# Mutating an antibody Fv against UPF0102 protein KIG90_08890

The target was UPF0102 protein KIG90_08890, from Bacteroidales: MAQHNTLGAAGEQFAYEFLIREGFIVRERNWTMNHLEVDIIAERNGTFHFVEVKTRSQKNGYDPRRAINRQKQNNLINASRAYCRMCRRMDVNVQYDVILLYGSPDHFEMEYMPGYFRMPLRTYR

The starting Fv, with heavy (HC) and light (LC) chains each numbered sequentially, was: VH: EVQLQQSGAELVKPGASVKLSCTASGFTSDYGYMHWVKQRPEQGLEWIGRIFPSNGNTKYDPKFQGKATITADTSSNSAYLQLSSLTSEDTAVYYCSRSWILNPLFYWGQGTLVTVSA VL: DIQMTQSPSSLSASLGGKVTITCKASQDVGARLAWYQHKPGKGPRLLIHYADLGLPGIPSRFSGSGSGRDYSFSISNLEPEDIATYYCLQFNSGLTFGGGTKLEIK

The predicted pose of the binder on its target:
């Protein structure tokens, strides 16, 4: 329910509309599976985009490279694998994007960071 | 898949005006800017200004105020750069580019050569 | 108004080598710095934004780093197609290009 009819919920709606106008097909919104969560899953040109949306009041002093910590990045990686397996689409390109929104629902300003990070190629040692 | 197609090369006389066009194809959102960038021969890139097409709001580098006028036509998905009172200093390649609100210049046109010659 | 100082203005390097280009901003740009490749007859190509985030499809041999006022861009394992002019752009407040760096490969 709209328990948090918050800046964050308005931001996710704004990001959804932006992606649609950019020619994405939005596959999922607020997708969950067990503990995995993705704000928006979208598709364009044979690539699945796993999109995190962050809403803040202002841009000043904020380093966008810190928008998503390592744990959230790992969550998105795990979510992308789980989602592609569920859809039987293990052959698609996967991309992780961040959308940052500043201000209020009446006039958000946006930074879109496609390919915010890449999946590690192999296990850590 | 987004493409910015610019109008063809121009050969113009000093003192005249010229109007360049840039048309976007593919999906583009209304939420973004169209920019113009100048590059003189053997020189670097210079940002001229931008327009938000849906409301017509513009911003210019001070060096180009009075020289450049940027307009847009949302029905044709086009932006325009008009240069007035042309001199040899205006001989350059002019690029259009698209950005989202706070993002850098993402998509670029192929450039339009303007040559100002007596 | 933010000024950008890009160094060097030109350089020459061998195939397979590595080069580094720097940009210094007159004030903190909050990692809102991009790197472009520009070849004659074409529009510029965005390689890196937010200082160190390579765009999708950009080879990993293009890399960036930096924070605050000081930023670097490197190309490793140089290839013939890397012959171009490279520009930084700050996009924190307005847009300001660096002066550019012409890269030649021998």
């Amino acid at each position: 329910m709209a328990q948090h009819n918050t800046l964050g919920a308005a931001g996710e709606q704004f990001a959804y509309e932006f992606l649609i106008r950019e020619g994405f097909i939005v596959r999922e919104r607020n997708w969950t599976m067990n503990h995995l969560e993705v704000d928006i899953i979208a598709e364009r040109n044979g690539t699945f985009h796993f999109v995190e949306v962050k809403t803040r009041s202002q841009k000043n002093g904020y380093d966008p490279r810190r928008a998503i910590n390592r744990q959230k990045q790992n969550n998105l990686i795990n979510a992308s694998r789980a989602y592609c397996r569920m859809c039987r689409r293990m052959d698609v390109n996967v991309q992780y994007d961040v959308i940052l929104l500043y201000g209020s629902p009446d006039h958000f300003e946006m930074e879109y960071m496609p390919g915010y990070f890449r999946m590690p190629l192999r296990t850590y040692r | 898949e987004v493409q910015l197609q610019q109008s063809g090369a121009e050969l113009v006389k000093p003192g005249a005006s010229v109007k360049l066009s840039c048309t976007a194809s593919g999906f583009t959102s209304d939420y973004g800017y169209m920019h113009w960038v100048k590059q003189r021969p053997e020189q670097g890139l210079e940002w001229i200004g931008r327009i938000f097409p849906s409301n017509g709001n513009t911003k210019y580098d001070p060096k180009f105020q009075g020289k450049a006028t940027i307009t847009a036509d949302t029905s044709s998905n086009s932006a325009y750069l008009q240069l007035s009172s042309l001199t040899s200093e205006d001989t350059a390649v002019y690029y259009c580019s698209r950005s989202w609100i706070l993002n850098p210049l993402f998509y670029w046109g192929q450039g339009t050569l303007v040559t100002v010659s007596a | 108004d933010i000024q950008m100082t890009q160094s060097p203005s030109s350089l020459s390097a061998s195939l397979g080598g590595k080069v580094t280009i720097t940009c210094k901003a007159s004030q903190d740009v909050g990692a809102r710095l991009a790197w472009y490749q520009h070849k004659p007859g074409k529009g510029p190509r965005l390689l890196i934004h937010y200082a160190d985030l390579g765009l999708p499809g950009i080879p990993s041999r293009f890399s960036g780093s930096g924070s605050g006022r000081d930023y670097s861009f490197s190309i490793s394992n140089l290839e013939p197609e890397d012959i171009a002019t490279y520009y930084c752009l700050q996009f924190n407040s307005g847009l300001t290009f660096g002066g550019g760096t012409k890269l030649e490969i021998k």

Every structure and effect here came from a model's prediction of the complex, not from measurement.

## Trial 1: HC Y31Q + LC L55G

HC Y31 rested on target F14, while LC L55 grazed target P114 and R118. Replacing both was predicted to impair binding, so the start remained the running best. HC Q31 lay against target R21, and LC G55 no longer reached target P114. Lost hydrophobic contact at either site may explain the drop.

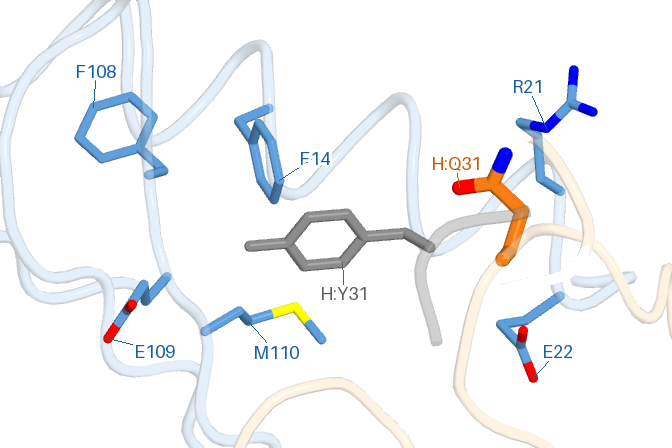
HC Y31Q, with the old side chain gray, the new one orange, and target residues including F14 and R21 blue. Dashes in these pictures mark polar contacts in a single prediction; the description keeps to bonds found in a majority of the models.

## Trial 2: HC F27M + LC L53F

HC F27 leaned on target E22, and LC L53 on target Y116. This pair was expected to reduce affinity and was dropped. HC M27 only skimmed the target. LC F53 spread onto target R65 and M113, while LC H49 lost M113, so the ring may have displaced a useful neighbor.

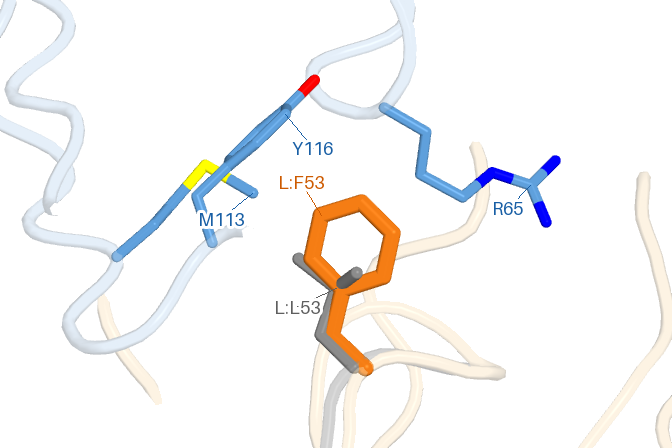
LC L53F beside target R65, M113 and Y116.

## Trial 3: HC N103S + LC L53I

HC N103 touched target E111 and hydrogen-bonded to the backbone of target Y112; LC L53 met target Y116. The mutations were predicted to be neutral and were not kept. HC S103 made no lasting contact, and LC I53 stayed on target Y116. New backbone hydrogen bonds to target R21 and P114 may have offset those lost.

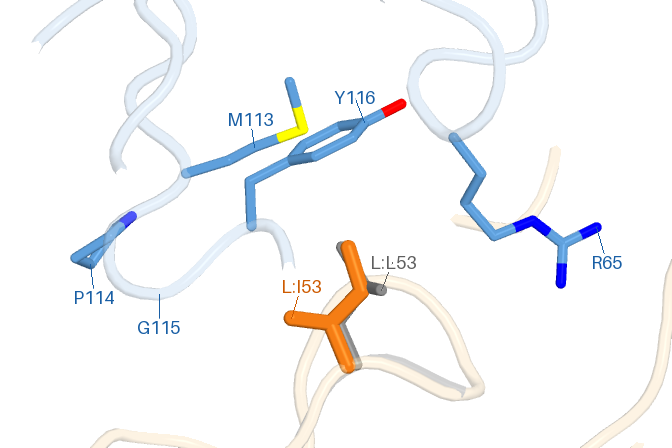
LC L53I with target M113, P114 and Y116.

## Trial 4: LC D52Y + LC P56Y

LC D52 formed a salt bridge with target R65, and LC P56 sat against target Q95 and P114. By the model, the mutant was far less likely to bind. LC Y52 touched target R65 but could not pair with its charge, a plausible cost. LC Y56 also traded target P114 for N93, so blame could not be assigned.

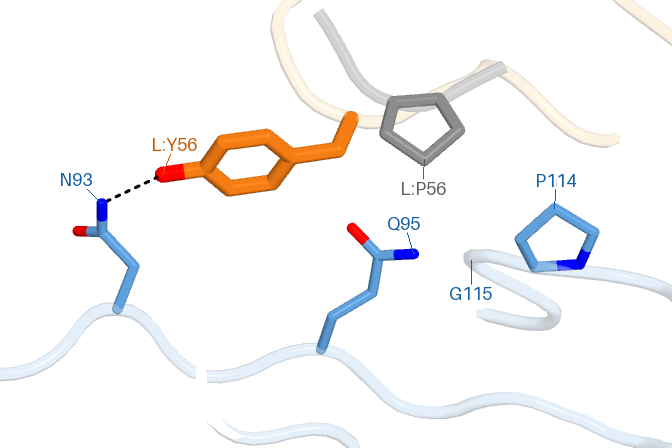
LC P56Y near target N93, Q95 and P114.

## Trial 5: HC S29F + HC Y31M

HC S29 touched target R21 and hydrogen-bonded to target E22, while HC Y31 contacted target F14. Predicted binding hardly moved, and the start stayed the running best. HC F29 found no stable partner, but HC M31 settled against target F18 and R21, perhaps compensating.

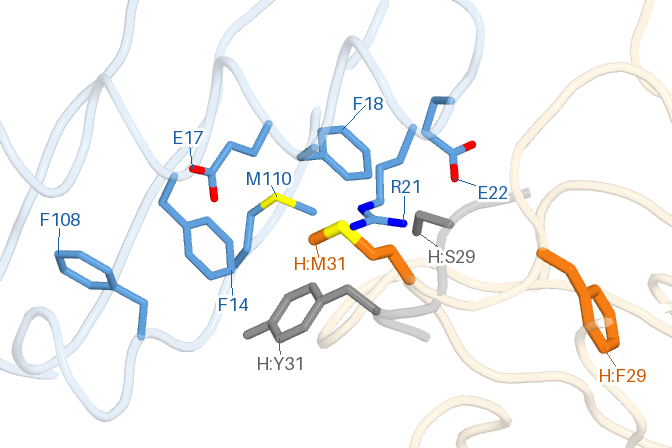
HC S29F + HC Y31M with target F14, F18, R21 and E22.

## Trial 6: HC F27H + LC R32V

HC F27 lay on target E22. LC R32 touched target K59 and P64, hydrogen-bonded to target Y102 and the Y62 backbone, and formed a salt bridge with target E111. The pair was predicted to be strongly deleterious. The model could not place this binder reliably, leaving its contacts uncertain. A short, uncharged valine presumably could not sustain the arginine's network, though the histidine may have contributed.

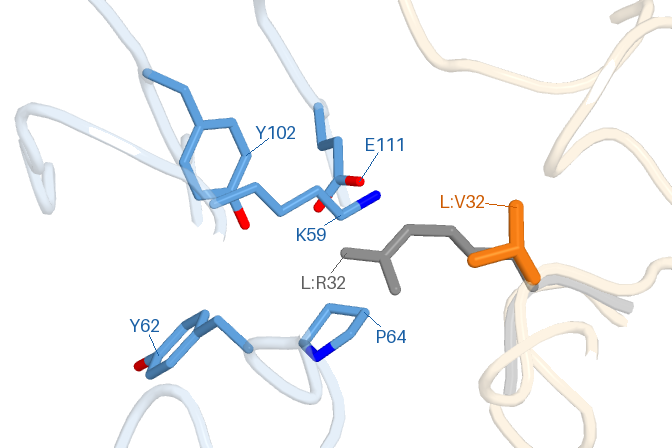
LC R32V with target K59, Y62, Y102 and E111.

## Trial 7: HC Y31S + LC L53I

Here again, HC Y31 began on target F14 and LC L53 on target Y116. This combination was predicted to improve binding and became the running best. HC S31 touched target F18 and hydrogen-bonded to target E22, a bond HC S29 gave up. LC I53 retained target Y116, while nearby LC L55 gained a backbone hydrogen bond to target R118. A small hydroxyl may suit the glutamate, but neither mutation was tried alone.

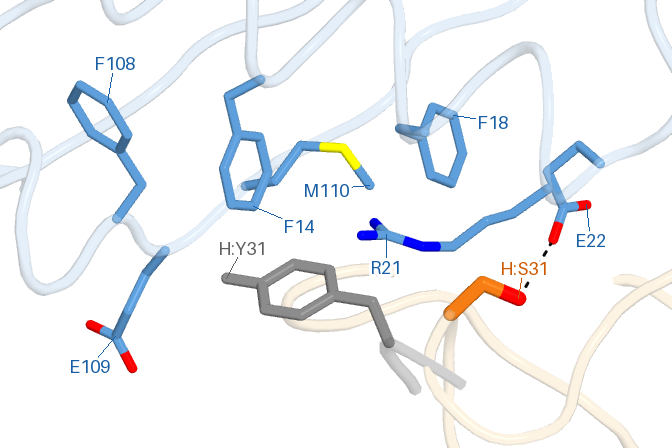
HC Y31S near target F14, F18 and E22.

## Trial 8: HC R98N + LC R32Y

In the new running best, both arginines formed salt bridges: HC R98 with target E22, and LC R32 with target E111. Removing them was expected to reduce affinity sharply. HC N98 had no consistent contact, whereas LC Y32 hydrogen-bonded to target K59 and E111. Neutral side chains apparently could not replace charge pairing at one or both glutamates.

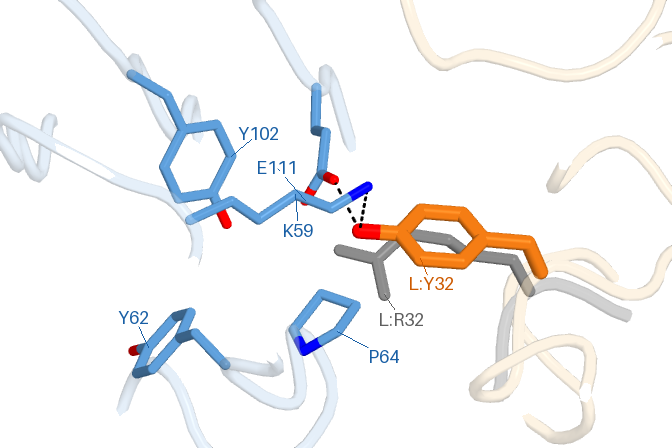
LC R32Y beside target K59, P64 and E111.

## Trial 9: LC G30D + LC G54L

These glycines only brushed the surface, LC G30 at target P64 and LC G54 at target G115 and R118. Adding side chains was predicted to boost binding, and both were carried forward. LC D30 hydrogen-bonded to the backbone of target G61, and LC L54 lay against target R118. Either may have helped by engaging an underused loop.

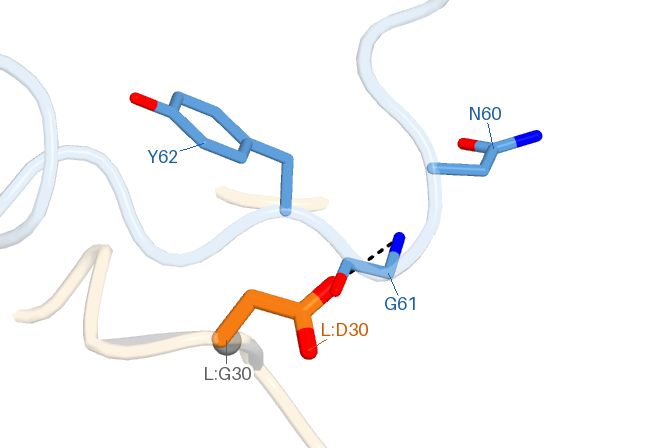
LC G30D with target N60, G61 and Y62.

## Trial 10: HC T28D + LC A31R

HC T28 scarcely reached target R21 and E22, and LC A31 sat against target R65. The model predicted greatly diminished binding. HC D28 gained a backbone hydrogen bond with target R21, but LC R31 put a positive charge beside target R65. Repulsion was a likely cause, and HC L102 also lost its backbone bond with target M110.

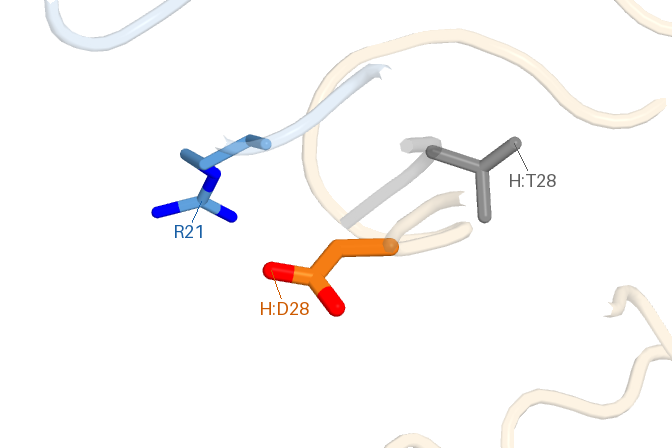
HC T28D near target R21, with the old binder overlaid on the new pose.

## Trial 11: HC I101G + LC L55F

HC I101 made only glancing contact with target M110, and LC L55 bonded through its backbone to target R118. Predicted to be beneficial, the pair entered the running best. LC F55 kept that bond and added contact with target P114, while HC G101 remained marginal. Aromatic rings often stack well on proline, which may explain the gain, although glycine could also have relaxed the HC loop.

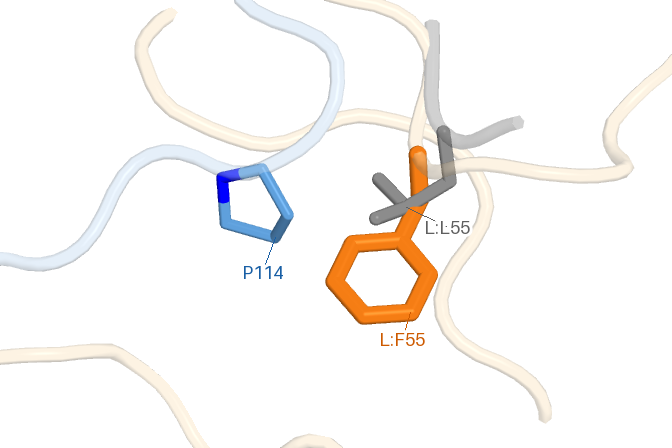
LC L55F beside target P114.

## Trial 12: HC W100F + LC L54G

HC W100 touched target F18, Y112 and P114 and hydrogen-bonded to target E22; LC L54 rested on target R118. Expected affinity was about unchanged, so the running best stood. HC F100 kept only target F18 and E22, without the hydrogen bond, and LC G54 made faint contact. Gains elsewhere, including HC F106 on target Y112, may have compensated.

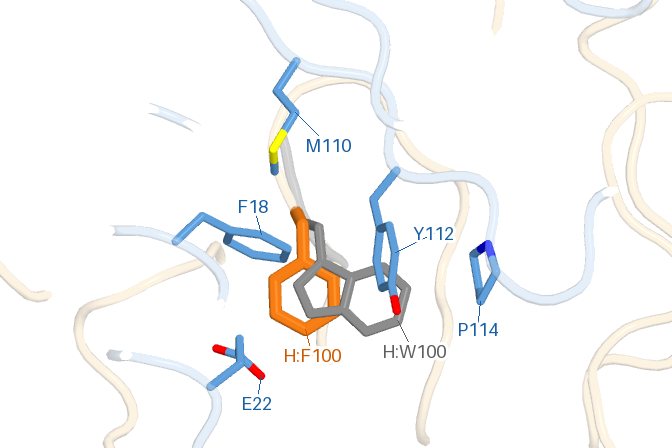
HC W100F with target F18, E22, Y112 and P114.

## Trial 13: HC W100Q + LC D30G

HC W100 spanned target F18, E22, Y112 and P114, and LC D30 held the backbone of target G61. By the model, the mutant was about as likely to bind, and it was not adopted. HC Q100 preserved contact with target F18 and the bond to target E22, while LC G30 lost its bond. HC F106 took up target P114, possibly covering for the missing ring.

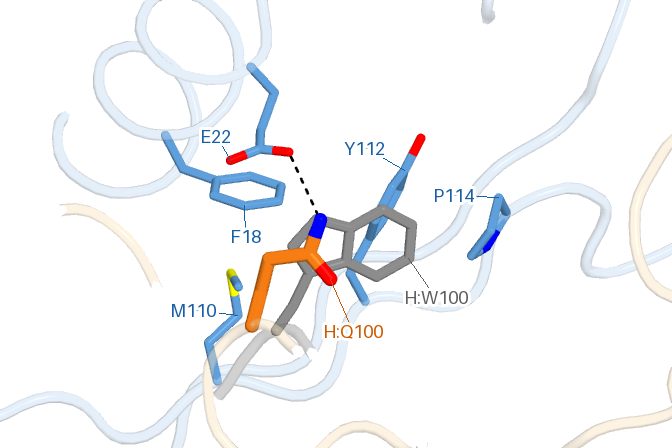
HC W100Q near target F18, E22 and Y112.

## Trial 14: LC A31L + LC D52K

Both original residues touched target R65, with LC D52 forming a salt bridge. The mutations were predicted to diminish binding and were discarded. LC L31 contacted target D63 and R65, and LC K52 brought a like charge near that arginine. Charge reversal probably hurt, though the leucine's bulk may also have mattered.

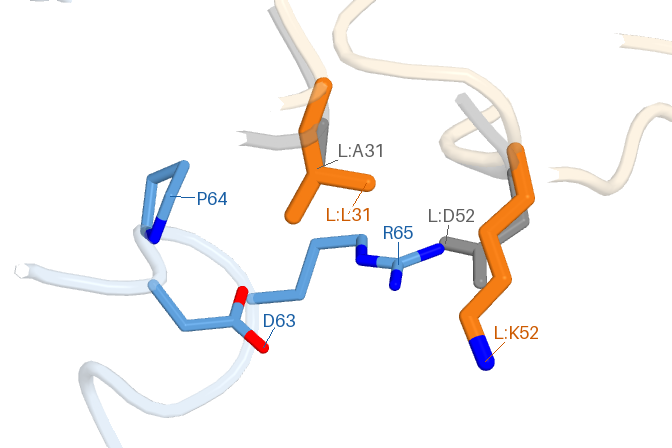
LC A31L + LC D52K with target D63, P64 and R65.

## HC Y31S + I101G with LC G30D + L53I + G54L + L55F

The overall best came from trial 11 and was, by the model, far more likely to bind than the start, with a confidently predicted interface.

Its sequence was: VH: EVQLQQSGAELVKPGASVKLSCTASGFTSDSGYMHWVKQRPEQGLEWIGRIFPSNGNTKYDPKFQGKATITADTSSNSAYLQLSSLTSEDTAVYYCSRSWGLNPLFYWGQGTLVTVSA VL: DIQMTQSPSSLSASLGGKVTITCKASQDVDARLAWYQHKPGKGPRLLIHYADILFPGIPSRFSGSGSGRDYSFSISNLEPEDIATYYCLQFNSGLTFGGGTKLEIK

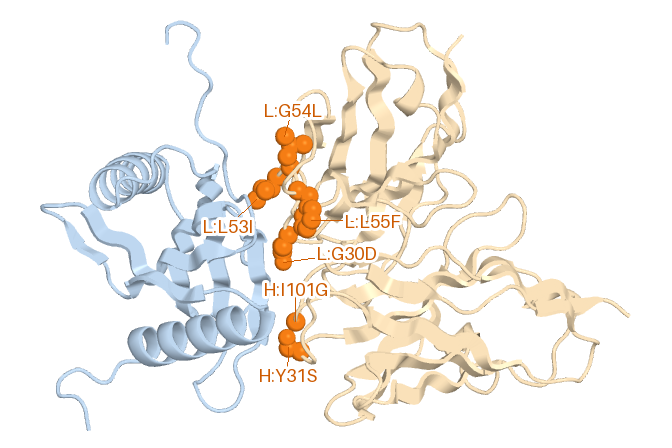
The final complex, with the target pale blue, the binder pale orange and the mutated side chains as orange spheres.

So what did this target want? Mutations came in pairs, so individual preferences remained inferences. Above all, the predictions favored complementary charges: arginine at LC 32 for target E111, arginine at HC 98 for target E22, and aspartate at LC 52 for target R65. HC L102, HC N103 and LC Y50 lined the target strand around E111.

They also favored serine at HC 31 near target E22, an aromatic ring at LC 55 on target P114, and an aliphatic side chain at LC 53 on target Y116. LC D30 and LC L54 helped together, yet each reverted without clear predicted cost alongside a smaller residue at HC 100, a seemingly tolerant position.

The predictions argued against removing those three salt bridges, and against placing positive or bulky side chains beside target R65.